Today's target is a guanine nucleotide-binding protein-like 3 homolog from Opisthokonta, and the stretch we work with may be just one domain of it. Here is the target sequence: MILASGPMSDASVALKNAVRVESLDDPITPVEAILSRCDKRQIMLKYNIPDFDDTMEFLSLVSKNQGKVKKGGVPDREASARIVLQDWNGGKIKYFTHPPEL

The site we care about is built from helical segments and the loops beside them. One helical face offers Val13, Asn17, Arg20, Val21 and Ser23. Another offers Thr29, Pro30, Ala33, Ile34 and Arg37. Then come Trp88, Asn89 and Gly90, with loop residues around them: Leu24, Asp25 and Asp26 on one side, and Gly91, Tyr95, Thr97, His98, Pro100 and Leu102 on the other. So the surface mixes greasy patches, two exposed aromatics, basic arginines and a pair of acids.

The binder is a nanobody, a single antibody domain that reaches its target mostly through three loops, CDR1, CDR2 and CDR3. Residues are numbered straight along each chain, not by an antibody scheme. The starting binder sequence: QVQLQESGGGLVQAGGSLRLSCAASGSVPLILLAGWYRQAPGKQRELLASIRYGGVADYADSVKDRFTISRDNAKNTVYLQINSLKPEDTAVYYCNSLIVLRSGSVGDYWGQGTQVTVSS

The predicted pose of the binder on its target:
């Protein structure tokens, strides 16, 4: 038993996270759900971007700031969405929530 | 269609422990956030603990020394170990999951609640 224990467990979770996010047909819609739970100011600081009005603008800003662009300089919003989802799953994005009224 | 099934509640003496489970049924590709809440009579529902797909857990200050949230991604099940129970922990405990389907659609799902009653 050489590779078995806790670090392997953590690495396995990280790998499964990446595989699960990669398997989504649409990674953009879940980012919208994440943004609705986050303080916009903290998100702007996290990704070093200016203010934004919606999810598509957010992803465009993140894409350009991180160099995730397609030919012709078009933002690769899906690539950035997958990165944001991985950051969320890994706890790198702070959120706040109040108990649901439901 | 996704459903959450809770189990593990019941009557327990003060100082005792319970392990609550919340199993998601159906096709569940990704749970972005799972959480446990409780609501005592006459009080607002409060968040106790939450856990993300990657295993990162967050706790309310009131319970962080006694409660532990964990998950088994293979079983799509989230657990809350509640130790050193006190009468003031008596409440209905609810699980909640923010689930992303393969299509990208996002749903916010709740269990029906499980009663935890702590006697002195």
């Amino acid at each position: 038993m050489i590779l078995a224990s806790g670090p392997m467990s953590d690495a396995s979770v990280a790998l499964k996270n990446a595989v699960r996010v990669e398997s989504l047909d649409d990674p953009i819609t879940p980012v919208e759900a994440i943004l609705s739970r986050c303080d916009k100011r903290q998100i702007m600081l996290k990704y070093n971007i200016p203010d934004f009005d919606d999810t598509m603008e957010f992803l465009s800003l993140v894409s350009k700031n991180q160099g995730k662009v397609k030919k012709g300089g078009v933002p690769d919003r899906e690539a950035s969405a997958r990165i944001v989802l991985q950051d969320w799953n890994g706890g790198k994005i702070k959120y706040f929530t109040h108990p649901p009224e439901l | 269609q996704v459903q959450l099934q809770e189990s593990g509640g019941g009557l327990v003496q003060a100082g005792g422990s319970l392990r609550l489970s919340c199993a998601a049924s159906g096709s569940v590709p990704l749970i972005l956030l799972a959480g446990w809440y409780r609501q005592a009579p006459g009080k607002q529902r409060e968040l106790l603990a939450s856990i993300r797909y990657g295993g990162v857990a967050d706790y309310a200050d009131s319970v962080k020394d006694r409660f532990t949230i964990s998950r088994d991604n293979a079983k799509n099940t989230v657990y809350l170990q509640i130790n050193s129970l006190k009468p003031e922990d008596t409440a209905v405990y609810y699980c909640n999951s923010l689930i992303v389907l393969r299509s990208g659609s996002v749903g916010d799902y709740w269990g029906q609640g499980t009663q935890v009653t702590v006697s002195s």

Keep one thing in mind throughout: every structure and every ranking I describe comes out of a computer model, and nothing here has been measured at the bench.

In the starting model, CDR1 places Leu32 and Leu33 against Trp88, with Leu32 also reaching Ile34 and Leu33 reaching Tyr95. CDR2 brings Ser50, Arg52 and Tyr53 to Tyr95, Trp88, Asn89 and Arg20. CDR3 spans the acidic loop and Arg37, where the binder's Asp108 forms a salt bridge. This is our first current lead.

We begin with Tyr53Arg + Asp108Glu, one mutation in CDR2 and one in CDR3. This variant underperforms the current lead in silico, so the lead stays. Tyr53 had been lying against the target's Lys16, Asn17, Arg20 and Asn89, with a hydrogen bond to Arg20. Arg53 keeps only slight contact with Arg20 and Asn89. Glu108 still makes the salt bridge to Arg37. A likely factor is charge: arginine brings a positive group towards a patch that already holds Lys16 and Arg20. The pair was tested together, though, so the blame can't be assigned.

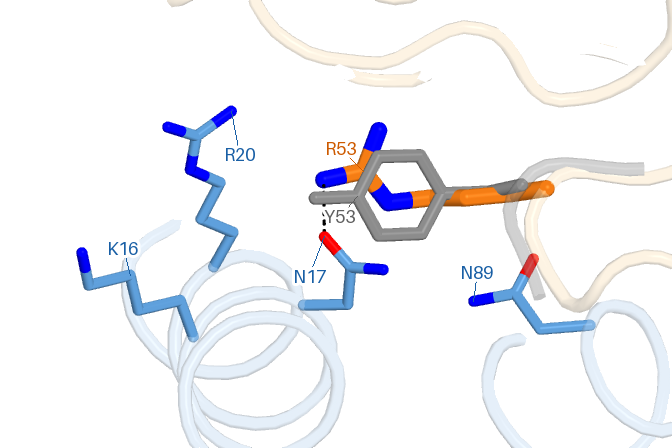
Tyr53Arg near target residues Lys16, Asn17, Arg20 and Asn89, with the old side chain in gray, the new one in orange and the target's residues in blue. Throughout, dashed lines are the polar contacts of just the one model drawn; the text counts only contacts that most of the models share.

Next, the same CDR2 position alone: Tyr53Leu. Predicted affinity decreases, and tyrosine stays in the lead. Leu53 still sits against Asn89, but the contacts with Lys16, Asn17 and Arg20 go, as does the hydrogen bond to Arg20. Leucine's side chain cannot hydrogen-bond, which may be the cost in this setting. Nearby, Leu32 swaps Trp88 for Pro30, and Gly54 loses its backbone hydrogen bond with Asn89.

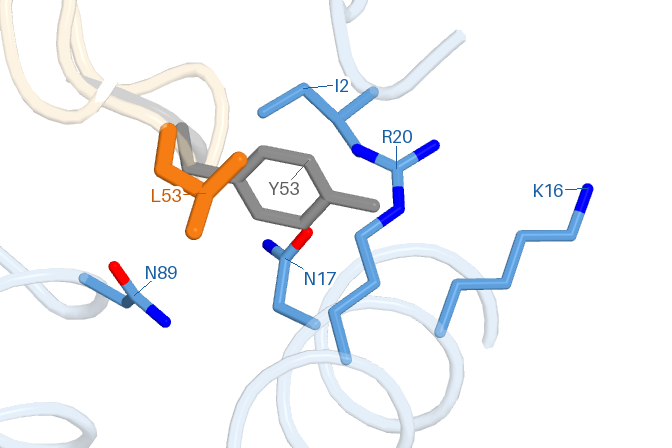
Tyr53Leu, with target residues Ile2, Lys16, Asn17, Arg20 and Asn89.

Now to CDR1, with Leu32Asp. This variant underperforms in silico, and the lead is unchanged. Leu32 nestles against Ile34 and Trp88 and hydrogen-bonds to Trp88 through its backbone. Asp32 keeps only a faint contact with Trp88, and the modelled binding pose moves. The simplest inference is that a charged side chain is poorly suited to a spot lined by isoleucine and tryptophan.

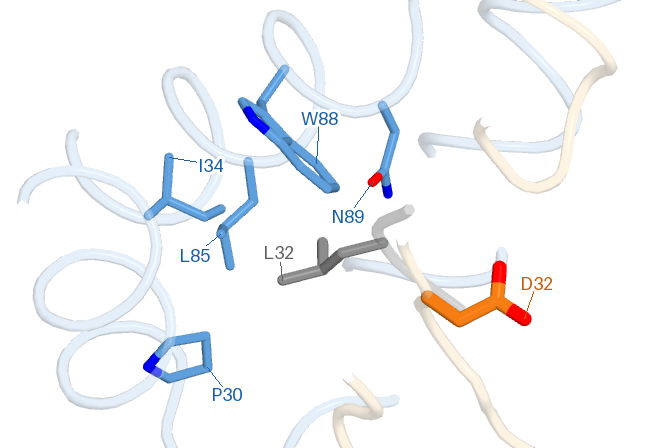
Leu32Asp, with target residues Pro30, Ile34, Leu85, Trp88 and Asn89.

The next variant is Gly54Arg + Leu101Ile, in CDR2 and CDR3. Predicted affinity holds about level, so neither mutation is carried forward. Gly54 had a backbone-to-backbone hydrogen bond with Asn89; Arg54 gives that up and lays its side chain on Asn89 instead. Residue 101 lightly brushes the target's Leu24 before and after. The binder's Arg102 picks up a hydrogen bond to Ser23, while Pro29 loses its backbone bond to Arg20. Gains and losses may simply offset each other, but the contacts don't prove it.

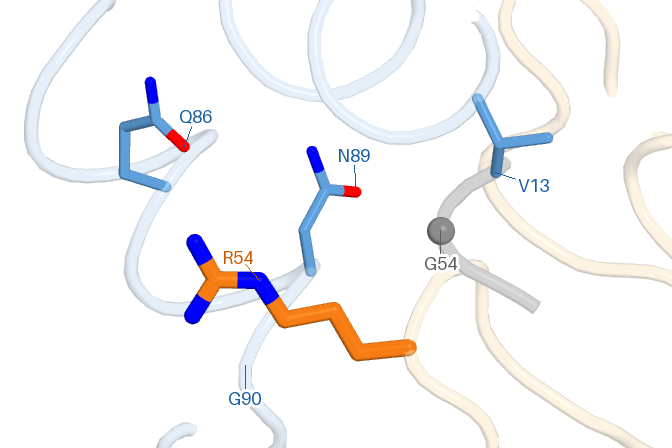
Gly54Arg, with target residues Val13, Gln86, Asn89 and Gly90.

Pro29Phe + Gly104Asn comes next, one mutation in CDR1 and one in CDR3. In silico it performs on a par with the current lead, which we keep. Pro29 contributes a backbone hydrogen bond to Arg20. Phe29 loses that bond and rests on Leu24, a sensible nonpolar partner for an aromatic ring. Asn104 stays in light contact with Asp26 and Thr29, much as the glycine did. The pose shifts as well, so this tie can't tell us what either mutation does alone.

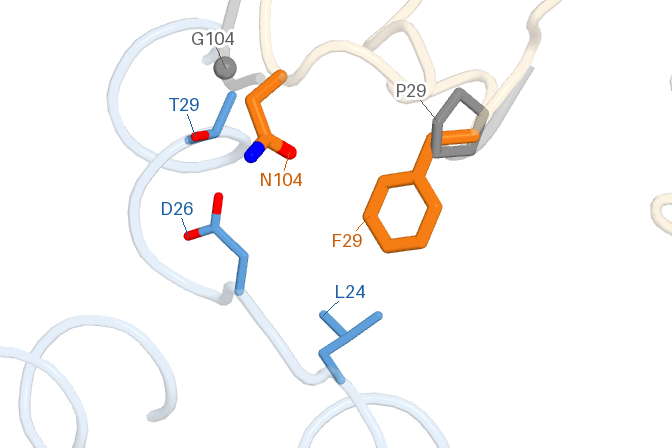
Pro29Phe and Gly104Asn, with target residues Leu24, Asp26 and Thr29 and the old binder laid onto the new pose.

We move on to Leu32Phe + Arg52Ser, in CDR1 and CDR2. The variant falls behind the current lead in predicted affinity, and both original residues remain. Phe32 still lies on Trp88 and adds Asn89, but loses Ile34 and the backbone hydrogen bond. Arg52 had hydrogen-bonded to the backbone of Trp88 and Ile93 while covering Trp88, Asn89, Gly91 and Tyr95; Ser52 only grazes this area. Serine has little nonpolar surface to offer Trp88, which may contribute, but we can't divide the loss between the two mutations.

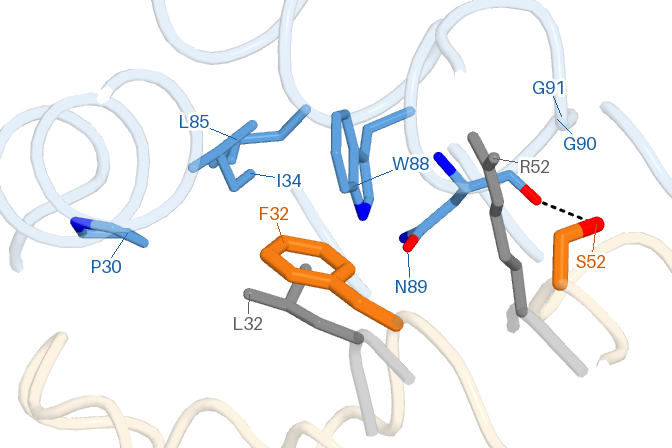
Leu32Phe and Arg52Ser, with target residues Pro30, Ile34, Leu85, Trp88, Asn89, Gly90 and Gly91.

Here is Leu33Val + Asp108Glu, in CDR1 and CDR3. Predicted affinity decreases, and the lead stands. On paper the direct contacts survive: Val33 still meets Trp88 and Tyr95, and Glu108 still pairs with Arg37. What disappears lies elsewhere, including Tyr53's contact with Asn89 and Gly54's backbone bond to the same residue. Valine is smaller than leucine and may fill the space less well, but the contacts give no clear explanation.

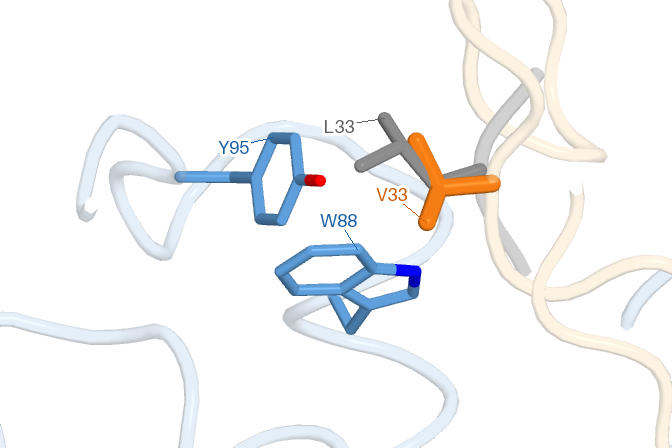
Leu33Val, with target residues Trp88 and Tyr95.

Back in CDR2, we try Ser50Ala. There is no real change in predicted affinity, so serine stays. Ser50 makes a hydrogen bond to Tyr95. Ala50 cannot, and is left with slight contacts to Leu3 and Tyr95. The pose also adjusts, with Leu32 trading Trp88 for Pro30. The inference is modest: that one hydrogen bond may not be worth much here, or the shift may compensate for it.

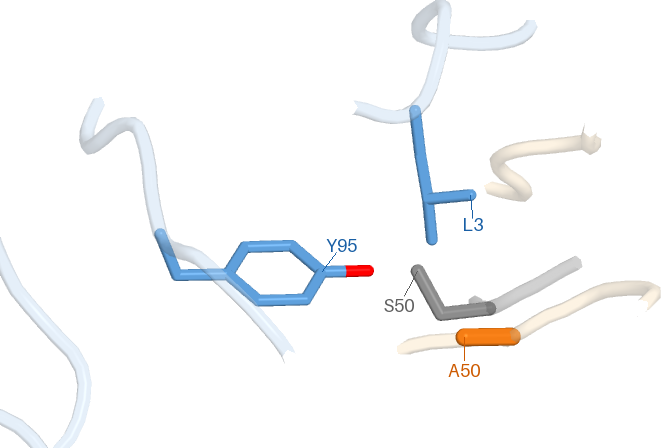
Ser50Ala, with target residues Leu3 and Tyr95.

The next variant changes two CDR2 neighbours, Arg52Phe + Tyr53Leu. It underperforms the current lead in silico, and neither is kept. Phe52 loses the arginine's hydrogen bonds but covers Ile34, Trp88, Asn89 and Tyr95. Leu53 touches Asn17 and Asn89. Meanwhile Leu32 loses both its contact with Trp88 and its backbone bond there, and Ser50 lets go of Tyr95. Perhaps the bulky phenylalanine crowds Leu32 away from Trp88. Tyr53Leu was already unfavorable alone in this background, so phenylalanine's own effect stays open.

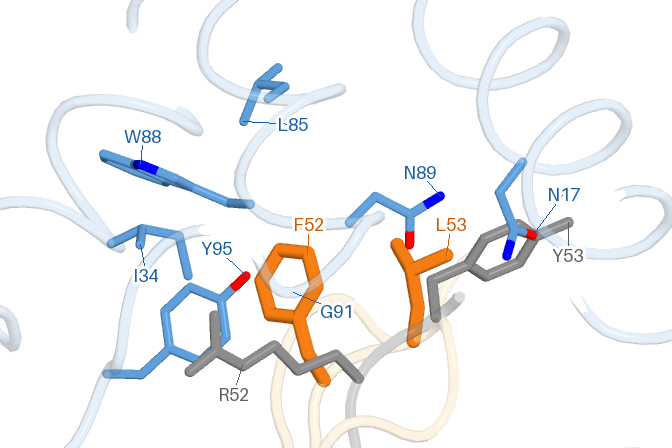
Arg52Phe and Tyr53Leu, with target residues Asn17, Ile34, Leu85, Trp88, Asn89, Gly91 and Tyr95.

Asp58Glu sits at the far end of CDR2. Predicted affinity barely moves, and aspartate stays. Asp58 only grazes Tyr95, whereas Glu58, one carbon longer, lies against it properly. The negative charge is the same. The extra contact apparently adds little in the prediction.

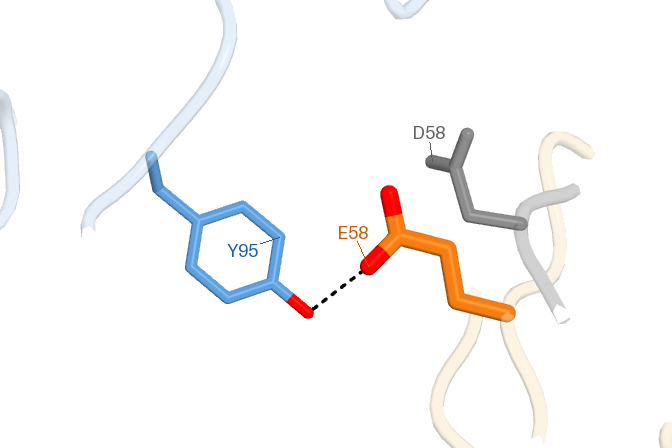
Asp58Glu, with target residue Tyr95.

Position 52 again, this time alone: Arg52Pro. This variant outperforms the current lead in silico, and Pro52 is carried forward. Look at what the arginine gives up: its hydrogen bonds to the backbone of Trp88 and Ile93, and its contacts with Asn89 and Gly91. Pro52 keeps just Trp88 and Tyr95. Close by, Val56 gains a backbone hydrogen bond to Tyr95. A reasonable inference is that a compact, nonpolar residue suits these two aromatics better than a long charged one, even with fewer hydrogen bonds.

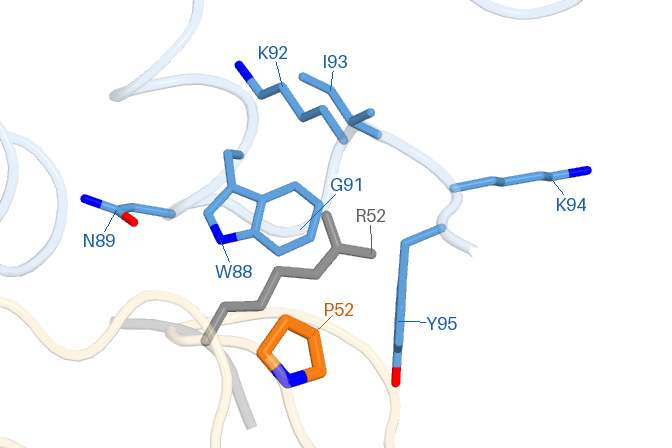
Arg52Pro, with target residues Trp88, Asn89, Gly91, Lys92, Ile93, Lys94 and Tyr95.

On this new lead we test Gly104Asn by itself, in CDR3. Predicted affinity decreases sharply, and glycine remains. Gly104 sits lightly beside Asp26, Thr29 and Pro30; Asn104 lightly touches the first two. The larger changes are at a distance. The pose shifts, and hydrogen bonds from Leu32 to Trp88, Ser50 to Tyr95 and Gly54 to Asn89 all vanish. Glycine has no side chain, so one possibility is that there is little room here for asparagine's.

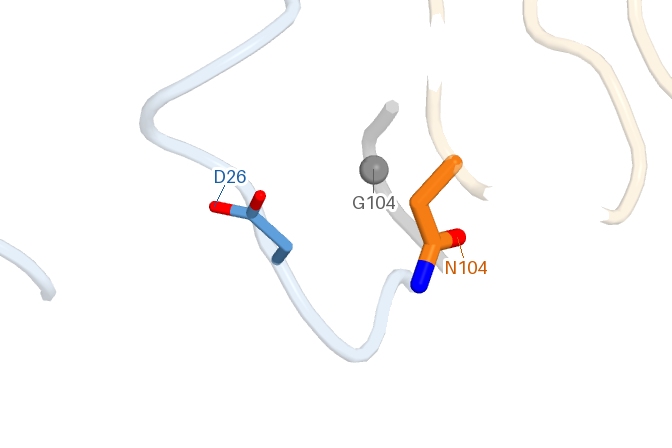
Gly104Asn, with target residue Asp26.

Leu32Phe now gets its own test in CDR1. It underperforms by a wide margin in silico, and Leu32 stays. In the lead, Leu32 lies on Ile34 and hydrogen-bonds to Trp88 through its backbone. For the phenylalanine version, the model doesn't settle on a binding arrangement we can trust, so there are no new contacts to interpret. Phenylalanine is larger than leucine and may simply not fit, but that is only a guess.

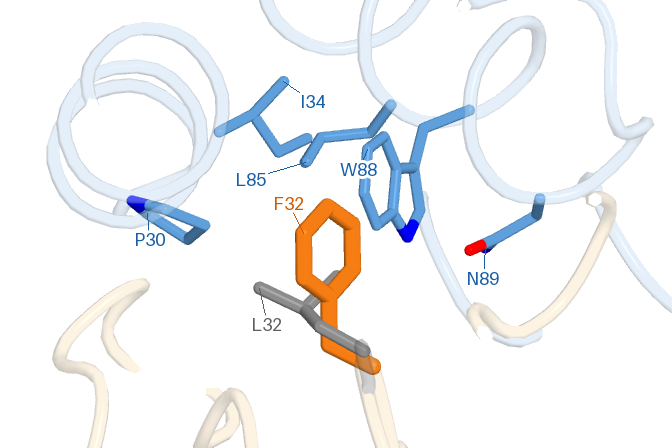
Leu32Phe laid onto the earlier design's pose, with target residues Pro30, Ile34, Leu85, Trp88 and Asn89.

Now Tyr53Leu + Gly54Ser, side by side in CDR2. Predicted affinity increases, and both mutations join Pro52 in the current lead. Tyr53 had been touching Arg20 and Asn89, with a hydrogen bond to Arg20. Leu53 drops Arg20 and settles on Asn17, Trp88 and Asn89. Ser54 loses glycine's backbone bond to Asn89 and makes only light contacts around it. Elsewhere, the binder's Asn73 gains a hydrogen bond to Asn17, and Asp108 recovers its salt bridge to Arg37. Tyr53Leu alone was unfavorable when Arg52 was present, and there it never reached Trp88. That nonpolar contact may be what makes leucine useful now, though serine's share is unknown.

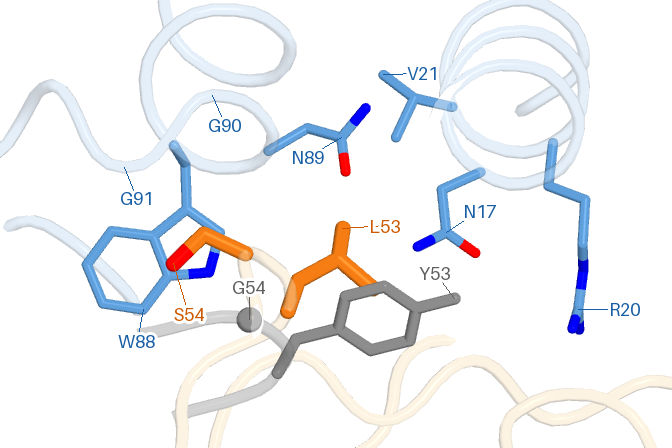
Tyr53Leu and Gly54Ser, with target residues Asn17, Arg20, Val21, Trp88, Asn89, Gly90 and Gly91.

Against this lead comes Val28Ile + Gly104Asn, in CDR1 and CDR3. The variant underperforms in silico, and neither mutation is kept. Ile28 preserves valine's backbone hydrogen bond to Arg20. Asn104 now presses against Asp26, while two neighbours, Arg102 and Ser103, lose their backbone-to-backbone bonds with Asp25 and Asp26. The added side chain may disturb that stretch of CDR3, but this pair alone can't show which mutation is responsible.

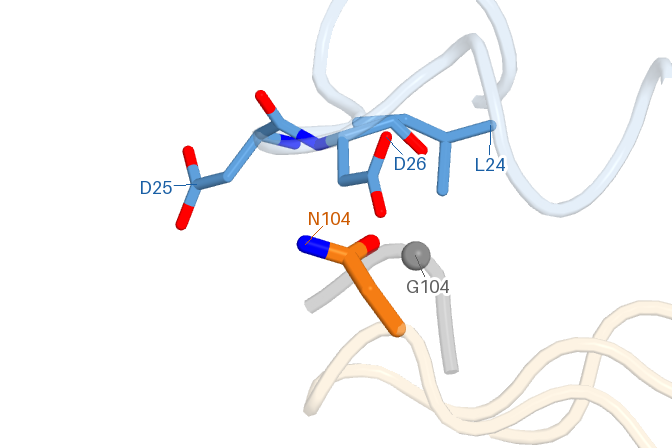
Gly104Asn in the variant with Val28Ile, with target residues Leu24, Asp25 and Asp26.

So here is Gly104Asn alone on the same lead. Predicted affinity drops a long way, and Gly104 stays. Asn104 again lies on Asp26, and the same two backbone bonds, Arg102 to Asp25 and Ser103 to Asp26, disappear. Val100 also comes away from Leu24. Asparagine gains a neighbour, but the likely price is the loop's backbone grip on the acidic stretch.

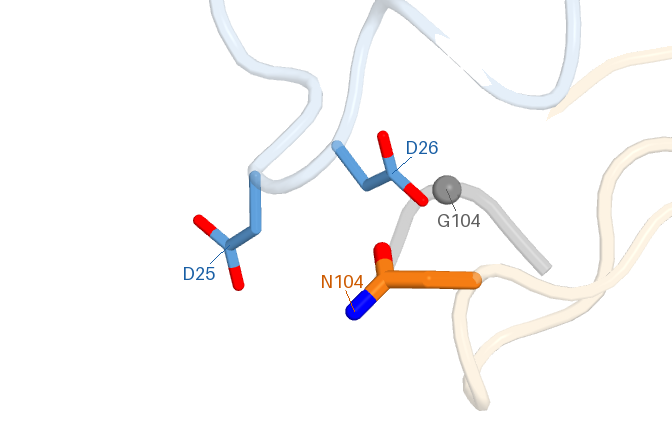
Gly104Asn on its own, with target residues Asp25 and Asp26.

Ser50Pro returns us to the start of CDR2. Predicted affinity decreases, and serine holds its place. Pro50 swaps the hydrogen bond to Tyr95 for contact with Tyr95 and Thr97. Leu32 gains Ile34 and Trp88, yet Leu33 lets go of Tyr95 and Leu98 lets go of Arg37. Losing the hydrogen bond is probably not the whole story, because alanine lost it too and came out level in the earlier background. Proline's rigid ring may disturb the neighbours.

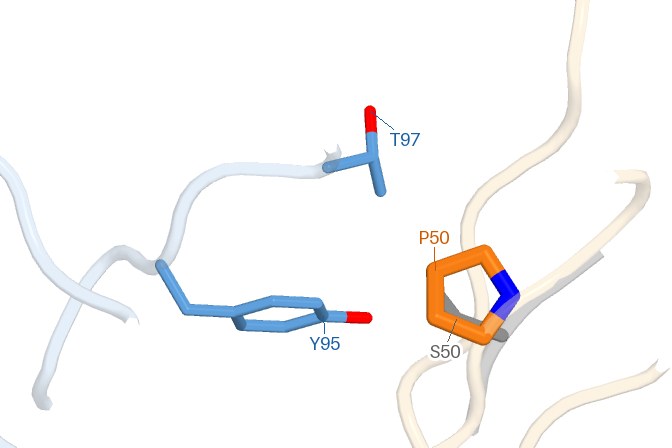
Ser50Pro, with target residues Tyr95 and Thr97.

And then Pro29Trp, in CDR1. This variant outperforms the current lead in silico, so Trp29 is carried forward. Pro29 offered only a backbone hydrogen bond to Arg20. Trp29 keeps it, adds a side-chain hydrogen bond to Arg20's backbone, and spreads over Arg20 and Leu24. Leu30 now reaches Val21, and Leu32 reaches Pro30 and Ile34. Val100 loses Leu24. The inference is that a large aromatic side chain that can also hydrogen-bond suits this mixed polar and nonpolar corner.

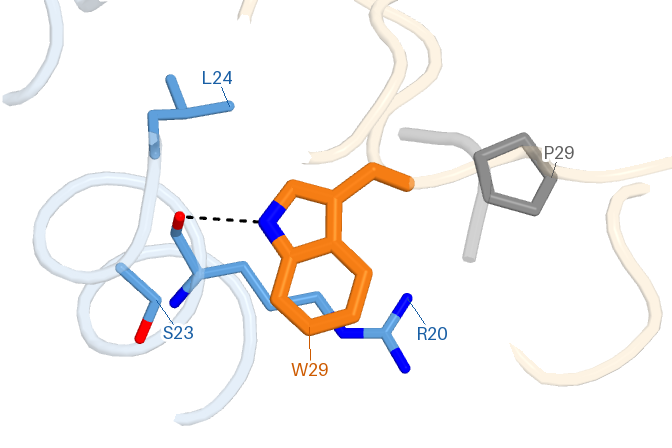
Pro29Trp, with target residues Arg20, Ser23 and Leu24.

That variant is the best design overall. It carries Pro29Trp, Arg52Pro, Tyr53Leu and Gly54Ser, and its predicted affinity is far higher than the starting design's. The model is confident of the interface, though whether it binds in reality is unknown. The final sequence: QVQLQESGGGLVQAGGSLRLSCAASGSVWLILLAGWYRQAPGKQRELLASIPLSGVADYADSVKDRFTISRDNAKNTVYLQINSLKPEDTAVYYCNSLIVLRSGSVGDYWGQGTQVTVSS

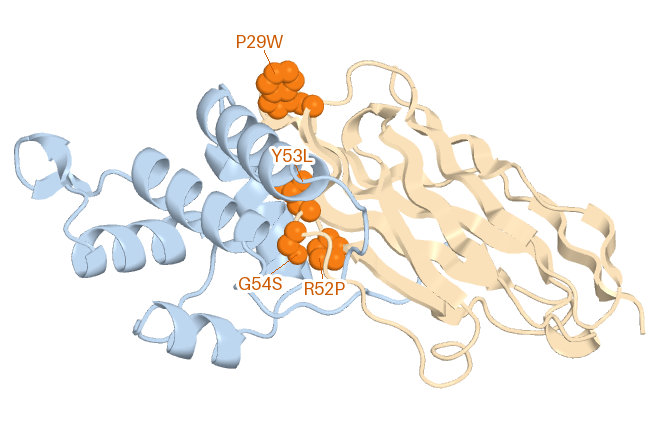
The whole final complex, with the target in pale blue, the binder in pale orange and the side chains that differ from the start as orange spheres.

So what does this target want from a binder, as far as the predictions go? In CDR1, they favor a broad aromatic at position 29, where tryptophan covers Arg20 and Leu24, and leucine at 32, facing Pro30, Ile34 and Trp88. Avoid a charge at 32, and avoid phenylalanine, which lost both in a pair and alone.

In CDR2, the predictions favor compact, nonpolar proline at 52 against Trp88 and Tyr95. Serine and phenylalanine there appeared only in losing pairs, so they are doubtful rather than excluded. Leucine at 53 depends on its surroundings: unfavorable beside Arg52, favorable beside Pro52 when paired with Ser54. Arginine at 53 looks risky near Lys16 and Arg20, but it too was tested only in a pair. At 50, keep something small; serine and alanine come out level, while proline does worse.

In CDR3, keep glycine at 104. Asparagine alone was strongly unfavorable in two backgrounds, and its one tie came alongside Pro29Phe. Let Arg102 and Ser103 hold the backbone of Asp25 and Asp26, and keep an acid at 108 for Arg37. Aspartate is the safer choice there, since glutamate kept the salt bridge but appeared only in losing pairs.

The broader lesson is that counting hydrogen bonds is not enough. The predictions favor nonpolar side chains of the right size over the greasy and aromatic patches, an undisturbed CDR3 backbone beside the acids, and a negative charge only where Arg37 can meet it.